# Tuning a minibinder against a DUF1893 protein

Target, a DUF1893 domain-containing protein from Gudongella (possibly one domain of it): MDKLGIAKKYLYDNDLKLVVMKDGIPLAISTDRGIKPVYDVYTKELHHLEGAYIADRVTGKAAAMLLSEAGIKGIYTDLISDAAIEILEQYPILVEYKKRVPYILNREGNDMCPIEKISRRVDDVEGLIKGIEEFFVQVGTTRRGAR

Starting design, a 94-residue minibinder: GVKVKFGDGKIEAEVESVDDKEVTIEASYGGKEKKRATVDKEEKEVEVKFDDDDKPELKIKLLEDDDDNLTIHLKDLKTNQPLFMFIGVDDVNQ

In silico complex, binder last:
């Protein structure tokens, strides 16, 4: 089983939404679908991403920009957008996916994912990070609640 | 709970529950009898011993917690292999 296949199997065997794997060893996992796990790994643990194999569920342009900039070697994902493929093709990255779509939808399925919209308005990773952080502040102020 | 296997398959862990004071994790090492460990949200870490010897084999750290999210760092103390977990509170307590 190749390294990308190992990451994919780990994702499914453990019912996960994201796996970062290097040399057959899982270094990070997530149960969250959004951009936050990729953002966190990129901004906090970047050294784990270089040379890594990624297994994901849904990969949009934002994730592709971050992961390609970080120097990953391969990604498997269940669902990938056209813009994500266009970014990944610019790098020596193995790409496998189950399904390709024009763009990633929001949770309701009636509009484009907010992060996908943000990624289309920025020119580089620096701009993307700022846009993601603004989005987290915006939704974070509505998510703080009583325990 | 949220379940993982790492450390070349030798470590199995389940994040069983989270409340306002602590995170509870059940784990095994190398097929040994499972242990239930708690990570206090003020102390943020615990080391786990799986046998009667006094040498810990797994370290658990709570790096981030809020109403919706946990970030947990597991470390195999024999190999120093880490695992970072970014998990939703709802996925733990369902």
């Amino acid at each position: 089983m190749d390294k990308l296949g190992i990451a994919k199997k780990y994702l499914y065997d453990n019912d996960l939404k994201l796996v970062v794997m290097k040399d057959g060893i899982p270094l990070a996992i997530s149960t969250d679908r959004g951009i936050k796990p990729v953002y966190d790994v990129y901004t906090k643990e970047l050294h784990h991403l270089e040379g890594a194999y990624i297994a994901d569920r849904v990969t949009g342009k934002a994730a592709a920009m971050l992961l390609s900039e970080a120097g990953i070697k391969g990604i498997y994902t269940d669902l990938i957008s056209d813009a994500a493929i266009e970014i990944l093709e610019q790098y020596p990255i193995l790409v496998e996916y189950k399904k390709r779509v024009p763009y990633i939808l929001n949770r309701e399925g009636n509009d484009m994912c907010p992060i996908e919209k943000i990624s289309r308005r920025v020119d580089d990773v620096e701009g993307l990070i700022k846009g993601i952080e603004e989005f987290f502040v915006q939704v974070g102020t509505t998510r703080r609640g009583a325990r | 709970g949220v379940k993982v296997k790492f450390g070349d398959g030798k470590i199995e862990a389940e994040v069983e529950s989270v409340d306002d004071k602590e995170v509870t994790i059940e784990a095994s090492y190398g097929g040994k009898e499972k242990k239930r460990a708690t990570v206090d949200k003020e102390e943020k870490e615990v080391e786990v011993k799986f046998d009667d010897d006094d040498k810990p084999e797994l370290k658990i750290k709570l790096l981030e917690d809020d109403d919706d999210n946990l970030t947990i760092h597991l470390k195999d103390l024999k190999t120093n292999q880490p695992l970072f977990m970014f998990i939703g509170v709802d996925d733990v307590n369902q």

The site centers on an exposed target strand, Ile25 to Ser30, and the loop residues Thr31 and Asp32. Tyr10 and Asn14 lie on one neighboring helix, and Asp40, Val41 and Lys44 on another. The binder's eighth strand pairs with the target strand, backbone to backbone.

All structures and binding changes here are computational predictions, not laboratory observations. Each mutant is compared with the parent, the best design so far, and replacements are always in the binder.

## 1. Lys5 to Arg, Leu83 to Gly

Q: Lys5 makes backbone hydrogen bonds to target Tyr10 and Asn14, while Leu83 packs against target Pro26, Leu27 and Ala28. What do arginine and glycine do here?

A: The mutant ranks lower. Arg5 keeps only the Tyr10 bond, Gly83 grazes Leu27, and binder Gln81 loses target Ile25. Removing leucine's hydrophobic cover is a plausible cause, though either replacement could contribute.

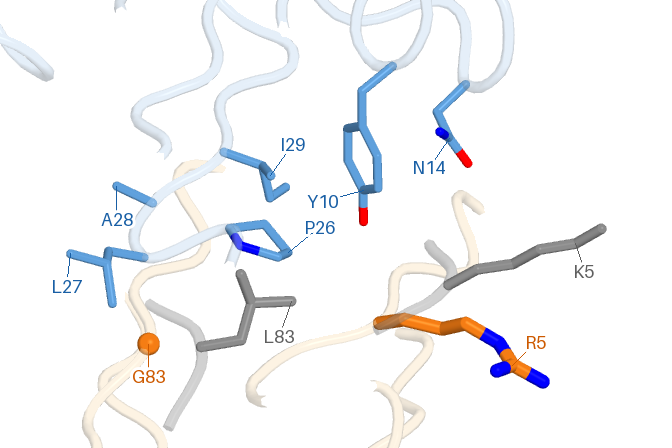
Leu83 to Gly and Lys5 to Arg near target Tyr10, Asn14 and Pro26 to Ile29, with old side chains gray, new ones orange and target residues blue. Dashes in these pictures mark polar contacts in a single prediction; some don't hold up in repeat predictions, and the text doesn't count them.

## 2. Gln81 to Thr, Ile87 to Trp

Q: On the pairing strand, Gln81 rests against target Ile25 and Ile87 against target Thr31. How does this exchange of sizes fare?

A: It is predicted to weaken binding greatly. Trp87 reaches target Ala28, Ile29, Pro37, Asp40 and Val41, while Thr81 hardly meets Ile25. The binder shifts, and its Phe84 loses backbone pairing with target Leu27. The new contacts seem to come at the expense of strand alignment.

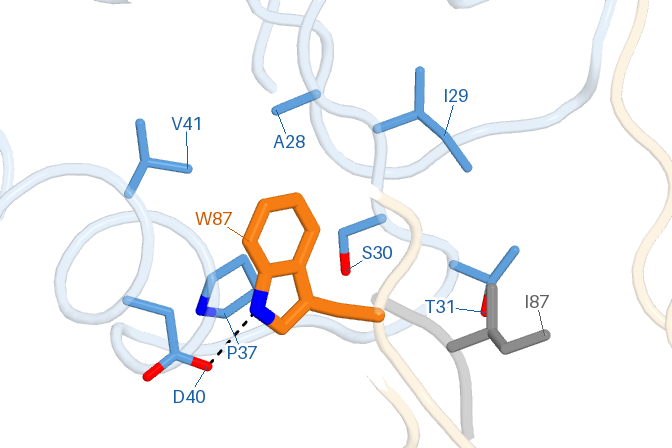
Ile87 to Trp, with target Ala28 to Thr31, Pro37, Asp40 and Val41.

## 3. Phe86 to Trp

Q: Phe86 pairs with the backbone of target Ile29 and Thr31 and packs against Ser30, Asp40 and Val41. What does a larger ring change?

A: The ranking is essentially unchanged, so the parent stays. Trp86 preserves the pairing, adds packing on target Ala28 and Pro37, and hydrogen-bonds to Asp40. There appears to be room for either aromatic.

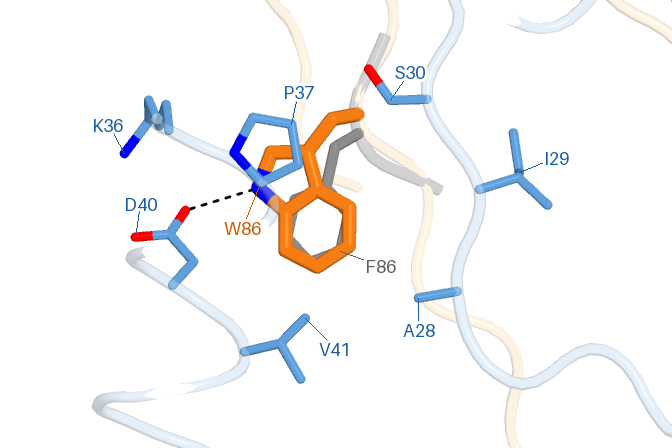
Phe86 to Trp, with target Ala28 to Ser30, Pro37, Asp40 and Val41.

## 4. Asp67 to Thr, Leu83 to Gly

Q: Asp67, in a loop, only brushes target Arg147, while Leu83 covers target Pro26 to Ala28. What happens when both change?

A: This mutant ranks lower. Thr67 has no lasting contact, Gly83 scarcely reaches Leu27, and the binder shifts, breaking its Glu64 salt bridge to target Lys44. Both mutants with Gly83 fall behind, which points toward the missing leucine without isolating it.

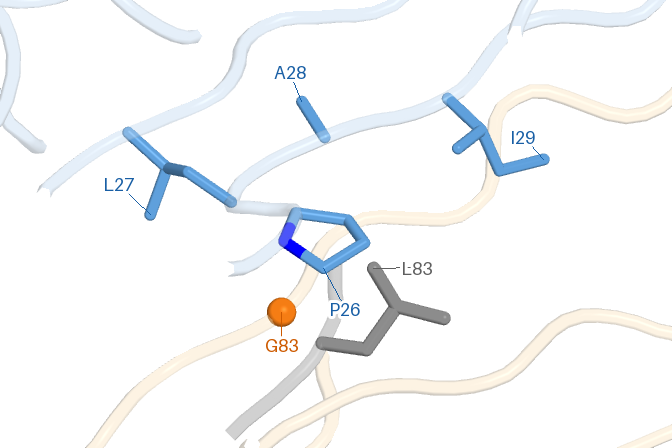
Leu83 to Gly, with target Pro26 to Ile29.

## 5. Val4 to Met, Leu83 to Tyr

Q: Val4, on the first strand, touches target Ile29, and Leu83 lies across target Pro26 to Ala28. How do larger side chains fare?

A: They rank far lower. Met4 adds target Leu16, but Tyr83 packs only on Leu27, and binder Asp91 stops packing on target Thr31. A flat ring may fit this patch less well than branched leucine, although Met4 could share the blame.

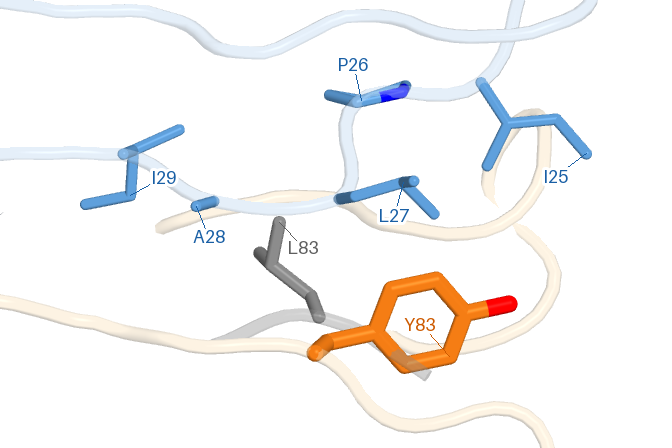
Leu83 to Tyr, with target Ile25 to Ile29.

## 6. Asp65 to Asn, Met85 to Leu

Q: Asp65 has no persistent target contact, and Met85 leans on target Ile29. Do these conservative replacements matter?

A: The mutant ranks about level with the parent and is not kept. Asn65 stays clear of the target, and Leu85 still meets Ile29, which apparently accepts either hydrophobic partner.

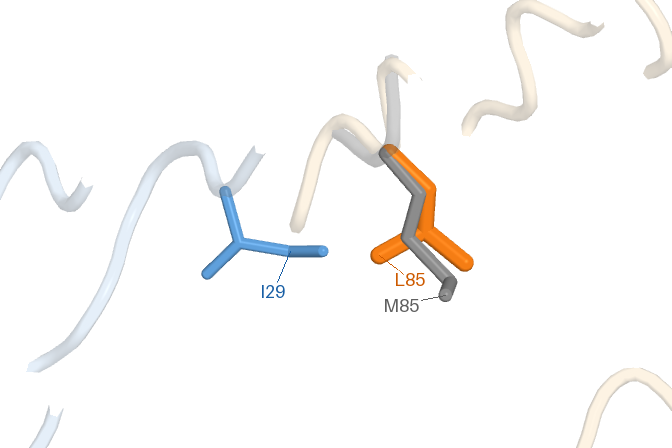
Met85 to Leu, with target Ile29.

## 7. Phe84 to Met, Gly88 to Asn

Q: Phe84 pairs with target Leu27 and Ile29 and packs on Ala28, Glu45 and His48. Gly88 makes a backbone hydrogen bond to target Thr31. What follows from replacing both?

A: The pair is predicted to strengthen binding, and this mutant becomes the parent. Met84 keeps the pairing and gives up only His48. Asn88 retains the Thr31 bond while packing against and hydrogen-bonding to target Asp32, and binder Asp91 no longer sits near that like charge. A neutral amide suits an acidic neighbor, but neither replacement is tested alone.

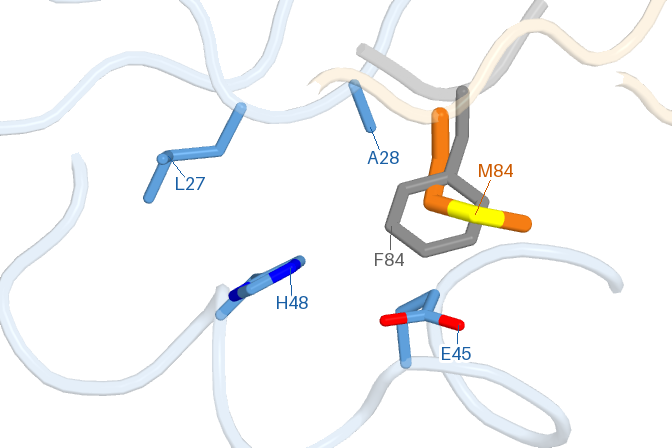
Phe84 to Met, with target Leu27, Ala28, Glu45 and His48.

## 8. Gln81 to Lys, Phe86 to Leu

Q: Gln81 touches target Ile25, and Phe86 packs against target Ser30, Asp40 and Val41. What comes of adding a charge and removing a ring?

A: The mutant ranks much lower. Lys81 still touches Ile25, and Leu86 keeps the pairing but trades Val41 for Pro37. Binder Asn88 also loses its bond to target Asp32. Since tryptophan is tolerated at 86, leucine may be too small, though Lys81 remains a suspect.

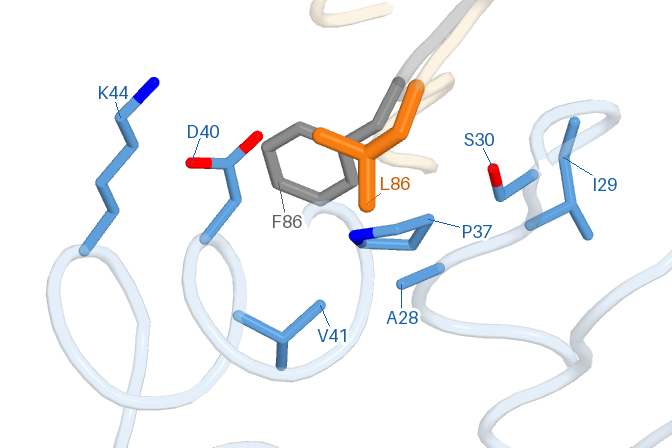
Phe86 to Leu, with target Ala28 to Ser30, Pro37, Asp40, Val41 and Lys44.

## 9. Lys5 to Leu

Q: In the current parent, Lys5 has a backbone hydrogen bond to target Tyr10. What does a hydrophobic side chain do here?

A: It is predicted to weaken binding sharply. The Tyr10 bond survives, but the binder moves, and its Val2, Gln81 and Leu83 lose target Thr31, Ile25 and Pro26, respectively. Leucine may suit this polar spot poorly, though its own contacts do not explain the shift.

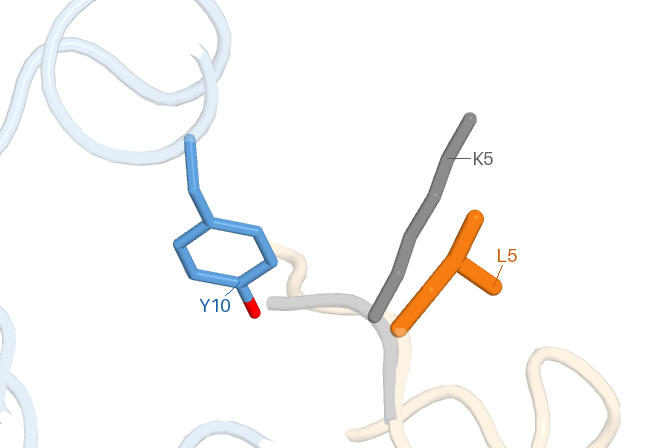
Lys5 to Leu, with target Tyr10.

## 10. Ile87 to His

Q: Ile87 now makes only glancing contact with target Thr31. How does histidine compare?

A: It ranks far lower. His87 packs on Thr31, but binder Asn88 loses its hydrogen bonds to target Thr31 and Asp32, and binder Asp91 loses its bond to Thr31. As with tryptophan, a ring here seems to unsettle its neighbors, perhaps because branched isoleucine better supports the strand.

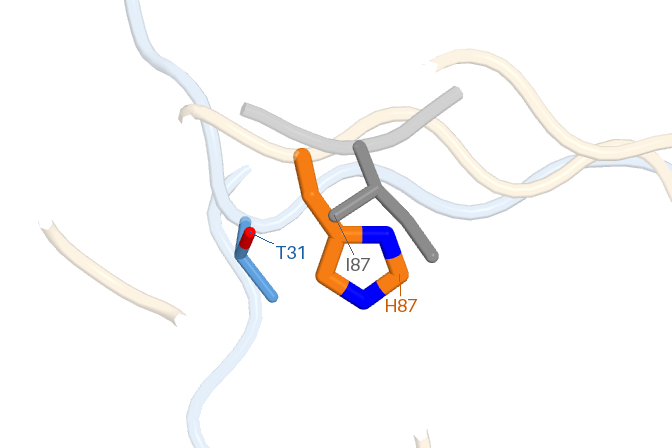
Ile87 to His, with target Thr31.

## 11. Pro82 to Leu

Q: Pro82 sits at the fringe of target Pro26 and Leu27. What difference does leucine make?

A: The ranking hardly moves, and the parent is retained. Leu82 reaches target Glu45 and His48, and binder Met84 gains target Val41 and His48. Greasy contact with these mostly polar residues may be worth little.

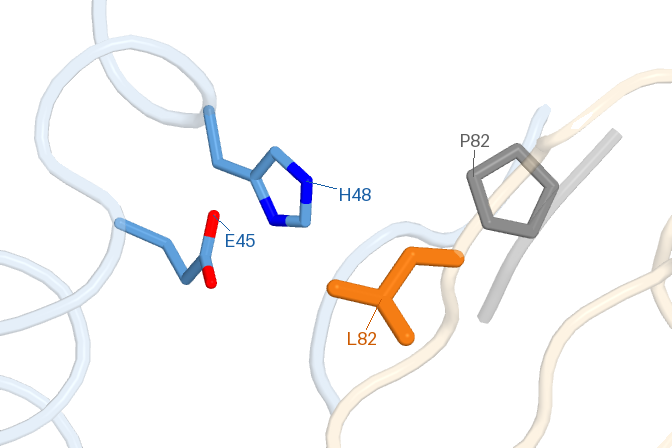
Pro82 to Leu, with target Glu45 and His48.

## 12. Lys5 to Gln

Q: Lys5 holds target Tyr10 through a backbone hydrogen bond. What happens with a neutral, polar side chain?

A: The mutant ranks higher and takes over as the parent. Gln5 keeps the Tyr10 bond and adds a hydrogen bond to target Asn14. Its amide can both donate and accept, which likely suits asparagine. Neither the arginine nor the leucine mutant makes that bond.

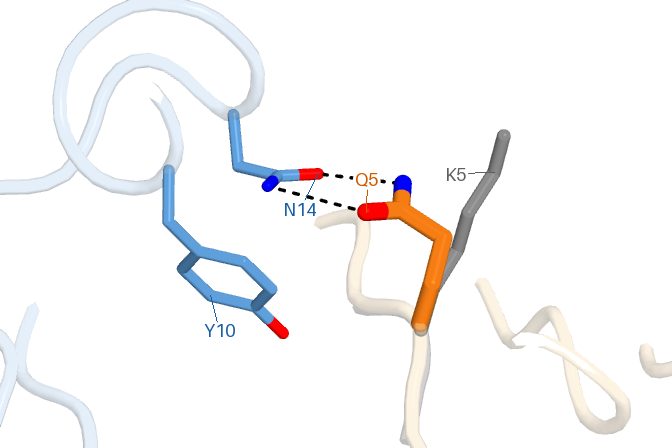
Lys5 to Gln, with target Tyr10 and Asn14.

## 13. Glu64 to Arg, Met84 to Leu

Q: Glu64 forms a salt bridge with target Lys44. Met84 pairs with the target strand and packs on Ala28 and Glu45. How does a charge reversal fare alongside a branched side chain?

A: The mutant ranks far lower, and no reliable bound arrangement emerges, so its contacts cannot be read. Repulsion between binder Arg64 and target Lys44 is a reasonable guess, but Leu84 may also matter.

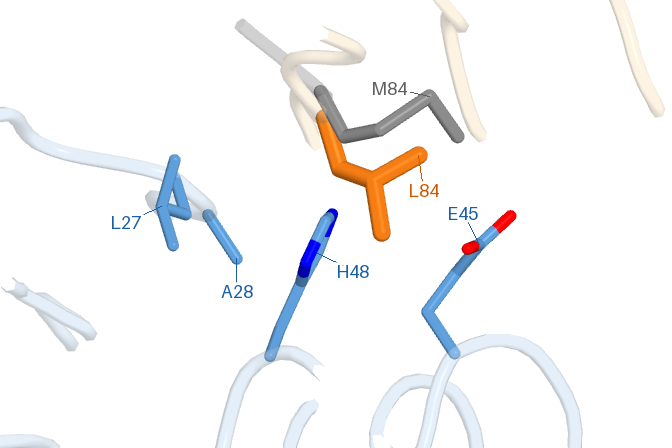
Met84 to Leu, with target Leu27, Ala28, Glu45 and His48.

## 14. Val2 to Tyr, Asn69 to Ser

Q: Val2 packs on target Thr31, while Asn69 skims target Asp32 and Lys36. What do tyrosine and serine bring?

A: Predicted binding weakens substantially. Tyr2 still meets Thr31 and Ser69 barely reaches Asp32, but binder Asp91 lets go of Thr31, and binder Gln5 loses its bond to target Asn14. The bulky ring may crowd this corner, although its effect cannot be separated from serine's.

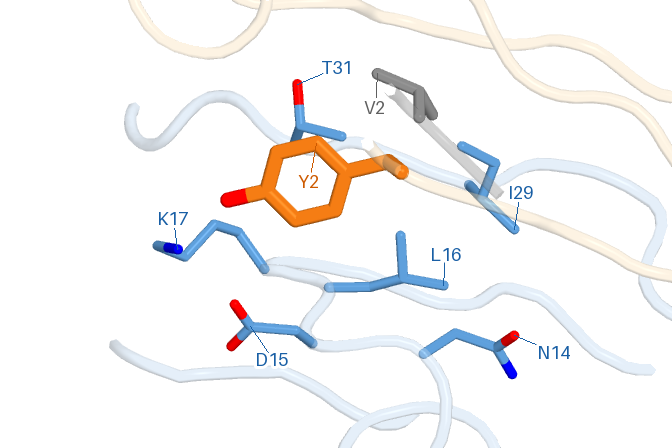
Val2 to Tyr, with target Asn14 to Lys17, Ile29 and Thr31.

## 15. Asp68 to Ser

Q: Asp68, in a loop, forms a salt bridge with target Arg143. What does removing its charge do?

A: The mutant ranks about the same, leaving the parent in place. Ser68 makes no stable target contact, so this bridge between loops probably contributes little.

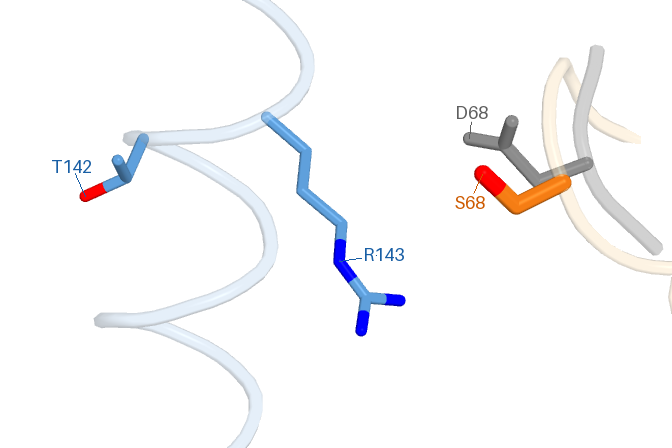
Asp68 to Ser, with target Thr142 and Arg143.

## What this target wants

The best design is mutant 12, carrying Lys5 to Gln, Phe84 to Met and Gly88 to Asn. It ranks far higher than the start, with a confidently predicted interface.

Final design: GVKVQFGDGKIEAEVESVDDKEVTIEASYGGKEKKRATVDKEEKEVEVKFDDDDKPELKIKLLEDDDDNLTIHLKDLKTNQPLMMFINVDDVNQ

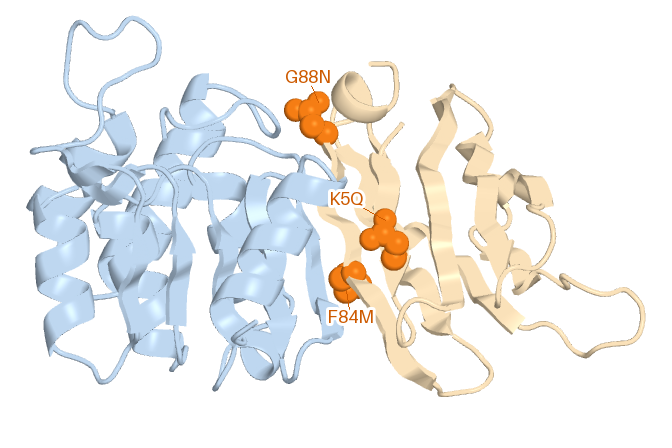
The final complex, with the target pale blue, the binder pale orange and side chains that differ from the start as orange spheres.

The predictions favor intact backbone pairing from binder positions 84 and 86 to target Leu27, Ile29 and Thr31. Along that strand, they favor leucine at 83 over target Pro26 to Ala28, methionine or leucine at 85, an aromatic at 86 and isoleucine at 87.

Around this core, the models prefer neutral amides: Gln5 for target Asn14 and, in combination with Met84, Asn88 for target Asp32. Binder Glu64 opposite target Lys44 looks worth keeping, as does Asp91 on target Thr31, whereas the charge at 68 appears dispensable.

The clearest replacements to avoid are leucine at 5 and histidine at 87. Evidence from paired replacements also argues against glycine or tyrosine at 83, leucine at 86, tryptophan at 87, tyrosine at 2 and arginine at 64. Added contacts are not enough: the predictions favor those that leave the strand pairing and nearby hydrogen bonds in place.